Target, a YwqK family toxin-antitoxin system antitoxin from Flavobacteriia: MYNYNSIHKALAVGIVLAWVMFHFFTREKNDLKYNNGKPIRTGEVVENLNEGQWVWYHPNGAKNIVGNYHKGKREGVWTIYDSLGQIKMKSNYQNNLLNGEQVYFDQNGKVARTLLYKNDQVVGSH

Starting design, a 90-residue minibinder: SDVDVLKMAVANAKAMMEMFIAGLKKDPNPNLNLAKIAMKALRVLRQLVKDEIKKADDDDKDELKEMVKILDKLIKGIKKEYDKKKAAQQ

Structure prediction before any mutation:
């Protein structure tokens, strides 16, 4: 005869661990937040693929990364900001590949360097 | 037997929690409450195994002690990822 209380506790542990697994692996990305309650990122998912504008944030709530997806692939201009809201870099993507200018900005917000990409390969600089 | 039930529970916990730890490593900002709940549940199971050691025949004791080592490793693995991610979120 099994110990009634021990069997029930072992079963309860199994249920709790399964519950942890379910919620960990099925969590929606848009619900992610810092410990201070501010969002880490926002964006749409269509047919399990990122779509449209996506925004990542610094812990203070300022924008960190802004860009667009189309069917899960990066498209168009992607902008990186510092925590003070200053633009650090702009990159151009086509079909998840760097294609076009990648522009770096200095601390004063002025263009410091520009790289020209074709399908992830640097083909020029200024 | 109680040993067989605990053996199955530990094997299931090991399979699930190794996957959970791998997931924690890949997620830059996981739900840390889930890690706390998992560690608490694993400590309950570890105590059940330890209590069974007190009652076990010599043949079963070595197997039960190995189960404790498995659970200790899982708890430490989760704790390591918990501490790493908590520091990064502040």
């Amino acid at each position: 005869m099994y110990n009634y209380n021990s069997i029930h506790k072992a079963l309860a542990v199994g249920i709790v661990l399964a519950w942890v697994m379910f919620h960990f692996f099925t969590r929606e990305k848009n619900d992610l937040k810092y410990n201070n309650g501010k969002p880490i990122r926002t964006g749409e998912v269509v047919e399990n693929l990122n779509e449209g504008q996506w925004v990542w944030y610094h812990p203070n709530g300022a924008k960190n990364i802004v860009g667009n997806y189309h069917k899960g692939k990066r498209e168009g201009v992607w902008t990186i900001y510092d925590s003070l809201g200053q633009i650090k870099m702009k990159s151009n993507y086509q079909n998840n590949l760097l294609n076009g200018e990648q522009v770096y900005f200095d601390q004063n917000g002025k263009v410091a360097r520009t790289l020209l990409y074709k399908n992830d390969q640097v083909v020029g600089s200024h | 037997s109680d040993v067989d039930v605990l053996k199955m529970a530990v094997a299931n916990a090991k399979a699930m929690m190794e996957m959970f730890i791998a997931g924690l490593k890949k997620d830059p900002n996981p739900n840390l409450n889930l890690a706390k709940i998992a560690m608490k549940a694993l400590r309950v199971l570890r105590q059940l195994v330890k209590d069974e050691i007190k009652k076990a025949d010599d043949d079963d004791k070595d197997e039960l002690k190995e189960m404790v080592k498995i659970l200790d490793k899982l708890i430490k693995g989760i704790k390591k990822e918990y501490d790493k991610k908590k520091a990064a979120q502040q």

The starting site lay mainly along a hydrophobic target helix, from Ser6 to Phe24, against which binder helices 1 and 2 packed. In the loop between them, binder Asp27 formed a salt bridge with target Arg27. Binding was never measured; all structures and outcomes were computed.

## Step 1

Following p.Met17Leu + p.Asp27Asn + p.Lys40Asp, predicted binding was weaker than for the starting design, which remained the running best. Binder Leu17 kept target Leu17 but lost Met21, and neutral Asn27 gave up the salt bridge to target Arg27. Binder position 40 made no stable contact either way. The pose shifted.

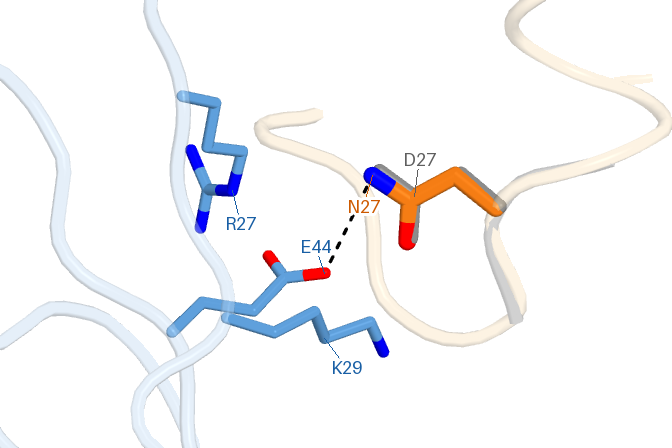
p.Asp27Asn near target Arg27, Lys29 and Glu44, with the old side chain gray, the new one orange and target residues blue. In every panel, a dashed line is a polar contact in that particular model; only those that persist from model to model count as bonds in the text.

## Step 2

The complex bearing p.Val5Leu + p.Asn29Leu + p.Leu48Ile was predicted to be tighter, and this variant became the running best. Binder Leu5 reached target Ile7, while Ile48 lost target Ser6. Binder Leu29 packed against Trp56 and Ile65 on the target's strands, a hydrophobic patch that probably suited it better than polar asparagine. Binder Lys25 and Lys80 also engaged target Asp120.

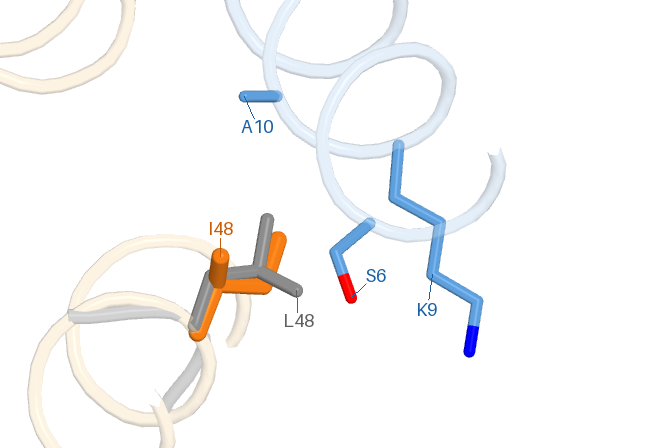
p.Leu48Ile beside target Ser6, Lys9 and Ala10.

## Step 3

With p.Leu24Phe + p.Leu29Lys + p.Lys80Pro, modelled binding deteriorated sharply. Binder Phe24 still met target Phe24, but charged Lys29 left the Trp56 and Ile65 patch. Pro80, a likely disturbance to binder helix 3, lost the hydrogen bond to the target's Asp120 backbone, and the binder's Lys25 salt bridge also disappeared.

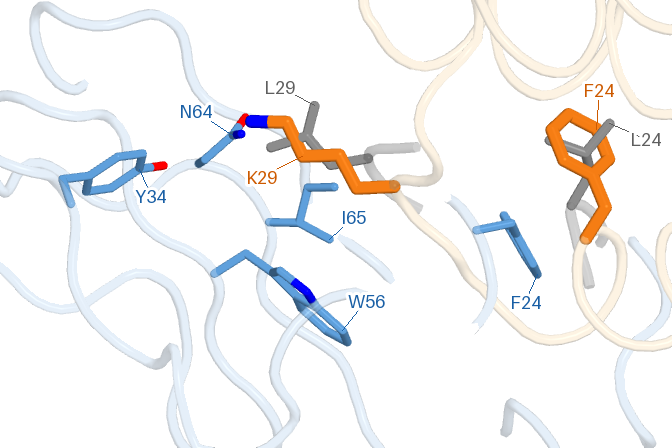
p.Leu29Lys and p.Leu24Phe with target Phe24, Tyr34, Trp56, Asn64 and Ile65.

## Step 4

Edited by p.Ala22Pro + p.Asn31Met + p.Ala38Ile, the binder was expected to bind far less strongly, and no reliable pose emerged. Of the original residues, only Ala38 had even grazed the target, at Leu17 and Val20. Proline within helix 1 or crowding at position 38 may have disrupted the binder.

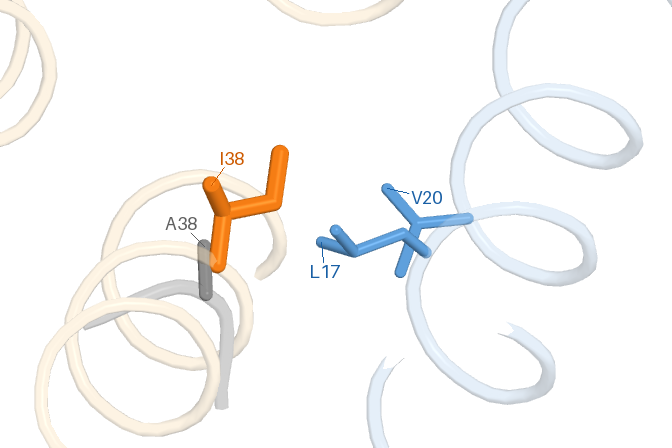
p.Ala38Ile near target Leu17 and Val20.

## Step 5

Following p.Phe20Gln + p.Lys26Glu + p.Asp27Thr, predicted binding was far weaker. Binder Gln20 retained target Phe24 but lost Val20, consistent with a polar group fitting this hydrophobic face poorly. Binder Glu26 lacked the former backbone hydrogen bond to target Tyr69, and Thr27 exchanged the salt bridge for contact with target Glu28.

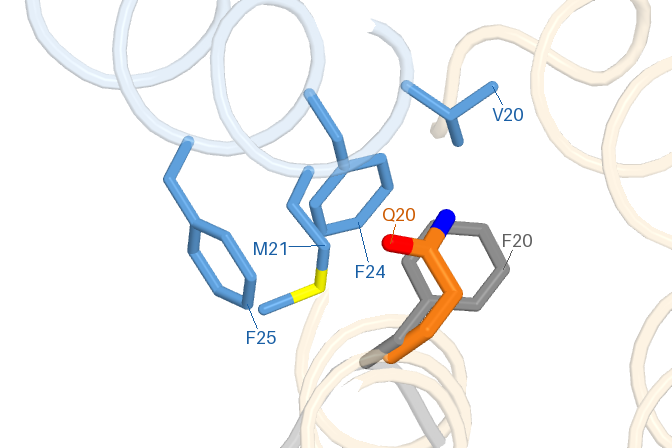
p.Phe20Gln among target Val20, Met21, Phe24 and Phe25.

## Step 6

The complex bearing p.Met19Pro + p.Leu29Asn + p.Ile48Leu was modelled as looser. Binder Pro19 only brushed target Met21, where methionine had packed, and Asn29 let go of target Trp56 and Ile65. Binder Leu48 regained target Ser6, but Lys25 and Lys80 lost their bonds to target Asp120.

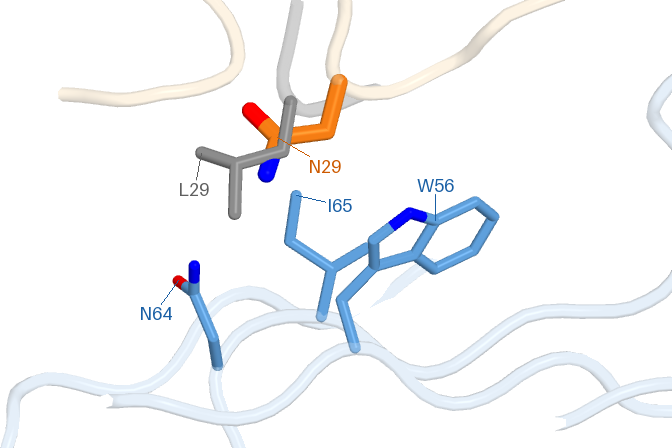
p.Leu29Asn near target Trp56, Asn64 and Ile65.

## Step 7

With p.Asp27Thr + p.Leu34Tyr + p.Ile48Leu, predicted binding deteriorated. Binder Tyr34 kept leucine's target partners, Trp19, Val20, His23 and Phe24, and Leu48 added Ser6. Uncharged Thr27, however, could not pair with target Arg27. Neighbouring binder Lys25, Lys26 and Pro28 also lost contacts, suggesting that this segment had loosened.

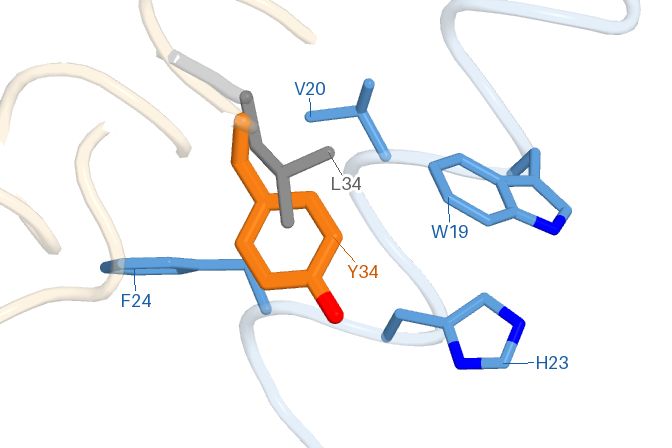
p.Leu34Tyr against target Trp19, Val20, His23 and Phe24.

## Step 8

Edited by p.Ala9Leu + p.Ala38Pro + p.Lys80His, the binder was expected to bind about as strongly, and the running best was retained. Binder Leu9 packed against target Ala10 and Leu11, Pro38 met target Val20, and His80 preserved the hydrogen bond to the Asp120 backbone. Lost packing at binder Leu34, Ile37 and Ala41 may have offset the gains.

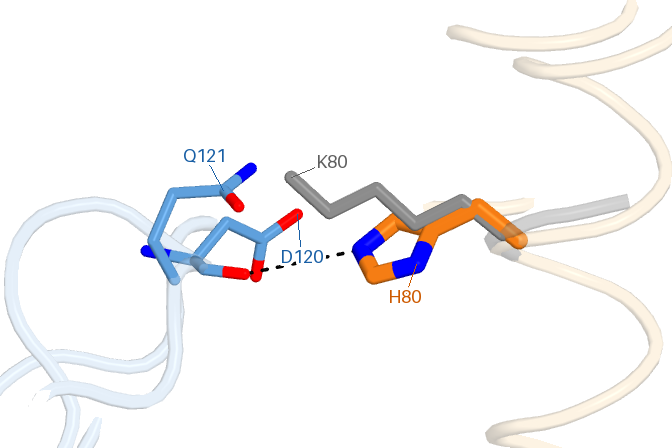
p.Lys80His beside target Asp120 and Gln121.

## Step 9

Following p.Leu5Phe + p.Leu29Lys + p.Leu45Ile, predicted binding was far weaker and the pose moved. Binder Phe5 added target Ala10 and Leu11, while Ile45 kept Val13 but lost Ala10. Binder Lys29 traded hydrophobic packing for a backbone hydrogen bond to target Arg27, and adjacent Pro28 lost target Trp56.

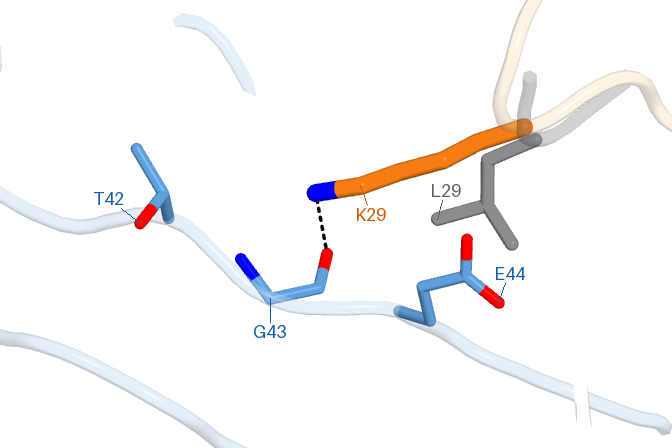
p.Leu29Lys with target Thr42, Gly43 and Glu44, the old binder overlaid on the new pose.

## Step 10

The complex bearing p.Lys25Glu + p.Ile37Leu + p.Glu81Tyr was predicted to be much looser. Binder Leu37 added target Val16, and Tyr81 removed a negative charge near target Asp120. Charge reversal at binder position 25, however, abolished the salt bridge to that aspartate. The pose shifted, and binder Pro28 left target Trp56 and Ile65.

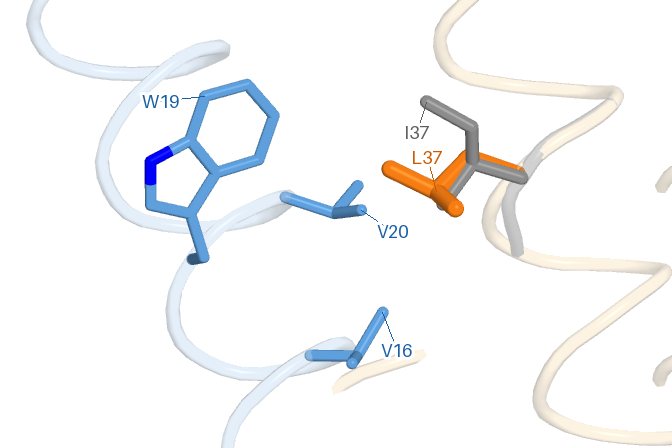
p.Ile37Leu beside target Val16, Trp19 and Val20, the old binder overlaid on the new pose.

## Step 11

With p.Met17Ala + p.Val44Ile + p.Lys80Val, modelled binding held roughly steady, leaving the running best in place. Binder Ala17 lost target Leu17 and Met21, Val80 lost Asp120, and Ile44 met Val13 as valine had. The lost contacts appeared dispensable, unless the larger isoleucine compensated.

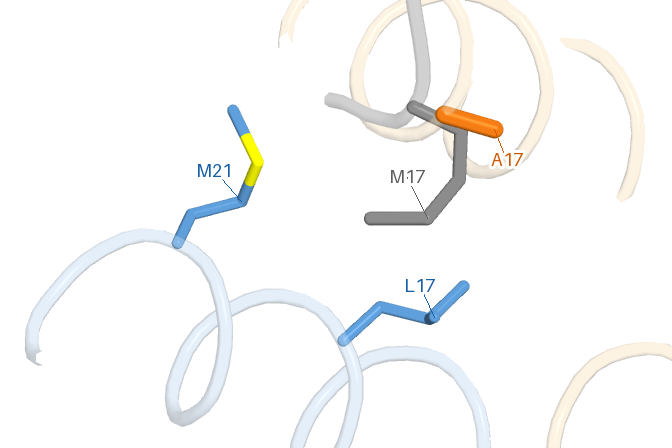
p.Met17Ala near target Leu17 and Met21.

## Step 12

Edited by p.Pro28Met + p.Ala41Ile + p.Leu45Phe, the binder was expected to bind far less strongly. Binder Met28 kept target Ile65 and Trp78 but exchanged Trp56 for Arg74. Binder Ile41 added target Val13, Phe45 kept its partners, and Val44 lost Val13. A more flexible loop or extra bulk on helix 2 may have explained the decline.

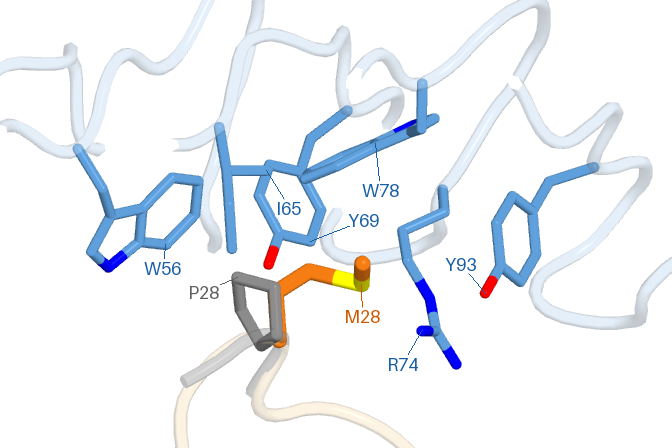
p.Pro28Met among target Trp56, Ile65, Tyr69, Arg74, Trp78 and Tyr93.

## Step 13

Following p.Phe20Glu + p.Leu24Phe + p.Gln89Trp, predicted binding was far weaker, with no dependable pose. Binder Phe20 had covered target Val20 and Phe24, where burying a charge would probably be costly. Binder Leu24 had also met target Phe24, and Gln89 had made a backbone hydrogen bond to target Lys88.

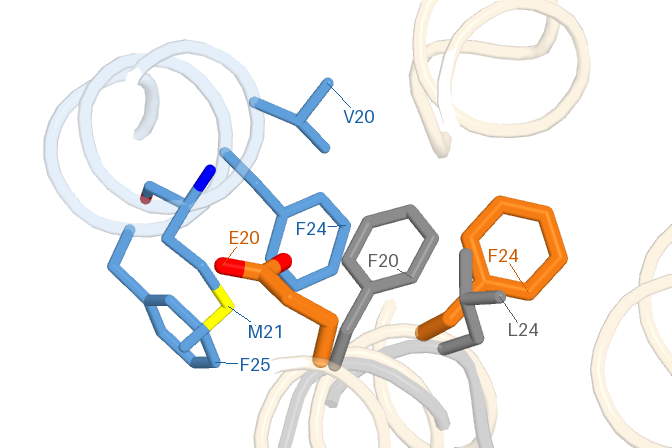
p.Phe20Glu and p.Leu24Phe, overlaid on the earlier pose, with target Val20, Met21, Phe24 and Phe25.

## Step 14

The complex bearing p.Pro28Tyr + p.Ala38Leu + p.Ala88Ile was predicted to be much looser and could not be modelled with confidence. Binder Pro28 had fitted against target Trp56, Ile65 and Trp78, Ala38 had lain near Leu17 and Val20, and Ala88 had touched Met89. Each replacement was bulkier, so crowding was plausible.

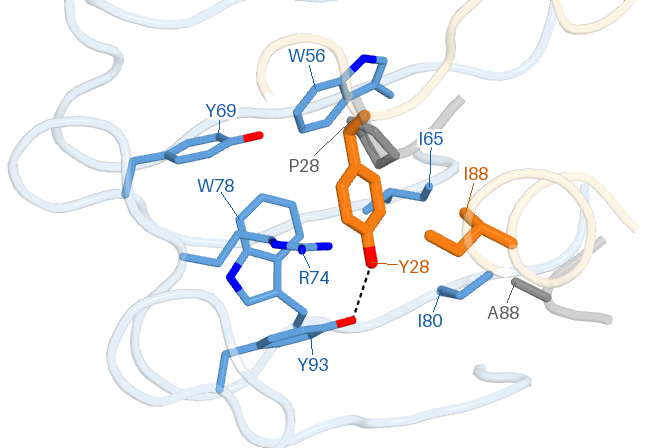
p.Pro28Tyr and p.Ala88Ile with target Trp56, Ile65, Tyr69, Arg74, Trp78, Ile80 and Tyr93.

## Step 15

With p.Ala9Asp + p.Met16Phe + p.Glu52Asn, modelled binding deteriorated sharply. Binder Asp9 met target Ala10, Asn52 reached Tyr2, and Phe16 kept methionine's partners, Leu17, Ala18 and Met21. Binder Ala41 lost target Val16, but the contacts did not explain so large a decline.

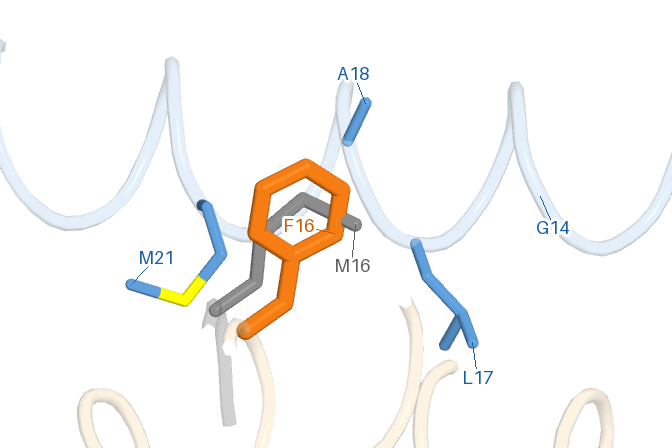
p.Met16Phe against target Gly14, Leu17, Ala18 and Met21.

## Step 16

Edited by p.Asn12Val + p.Ile48Leu + p.Ala88Glu, the binder was expected to bind more strongly and became the running best. Binder position 12 stayed clear of the target, and Leu48 recovered target Ser6. Binder Glu88 kept target Met89, added Ile80 and hydrogen-bonded to Tyr93. Its length and polar tip plausibly suited this strand surface, although its contribution was not isolated.

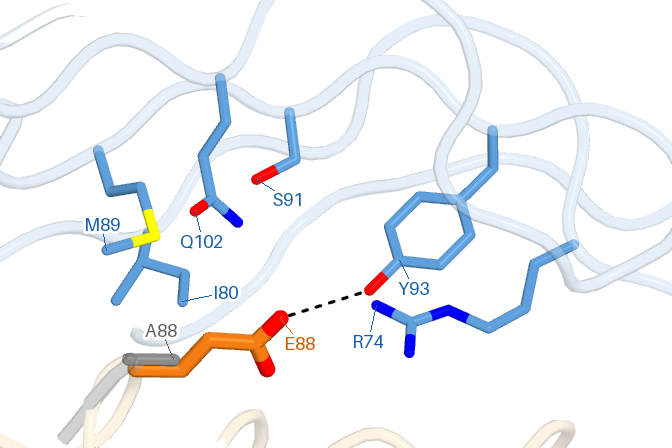
p.Ala88Glu among target Arg74, Ile80, Met89, Ser91, Tyr93 and Gln102.

## Step 17

Following p.Lys25Gly + p.Pro30His + p.Ala38Glu, predicted binding was far weaker, and the pose was unresolved. Binder Gly25 could not form the salt bridge to target Asp120, while Glu38 introduced charge where alanine had faced target Leu17 and Val20. Binder Pro30 had only skimmed the target but may have stiffened the loop.

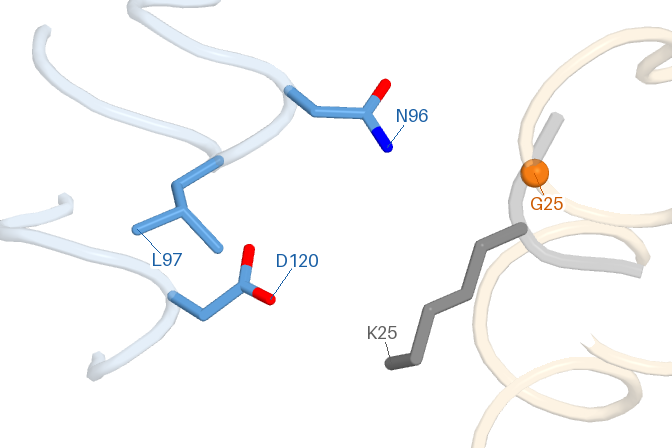
p.Lys25Gly near target Asn96, Leu97 and Asp120.

## Final design

The best design came from step 16 and carried p.Val5Leu + p.Asn12Val + p.Asn29Leu + p.Ala88Glu relative to the start. It was predicted to bind far better, with a confidently modelled interface.

Final sequence: SDVDLLKMAVAVAKAMMEMFIAGLKKDPLPNLNLAKIAMKALRVLRQLVKDEIKKADDDDKDELKEMVKILDKLIKGIKKEYDKKKAEQQ

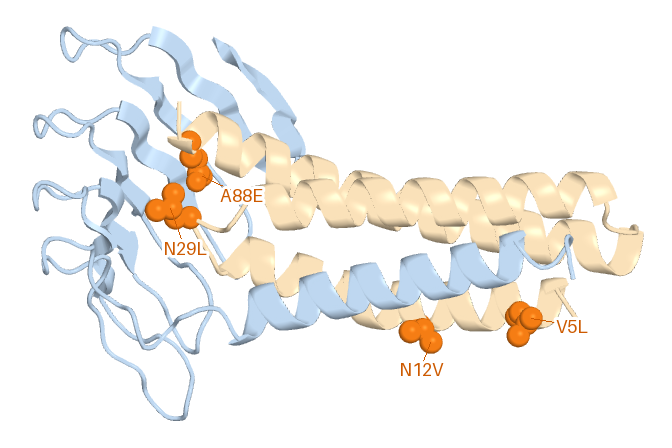
The final complex, with the target pale blue, the binder pale orange and side chains differing from the start as orange spheres.

Because substitutions came in groups, preferences at single positions remained inferences. The predictions favored hydrophobic cover along the target helix, supplied by binder Leu5, Met16, Met19, Phe20, Leu24, Leu34, Ile37, Ala41, Val44, Leu45 and Leu48. They also favored a hold on the target's strands, with rigid Pro28 and hydrophobic Leu29 against Trp56 and Ile65, and Glu88 reaching Tyr93. Complementary charges flanked these surfaces, binder Asp27 pairing with target Arg27, and binder Lys25 and Lys84 with target Asp120.

Binder positions 17 and 80 appeared more tolerant. Every variant that placed a polar residue at binder position 20 or 29, replaced Lys25, Asp27 or Pro28, or put a side chain larger than proline at position 38 had weaker predicted binding, so the predictions favored avoiding those substitutions.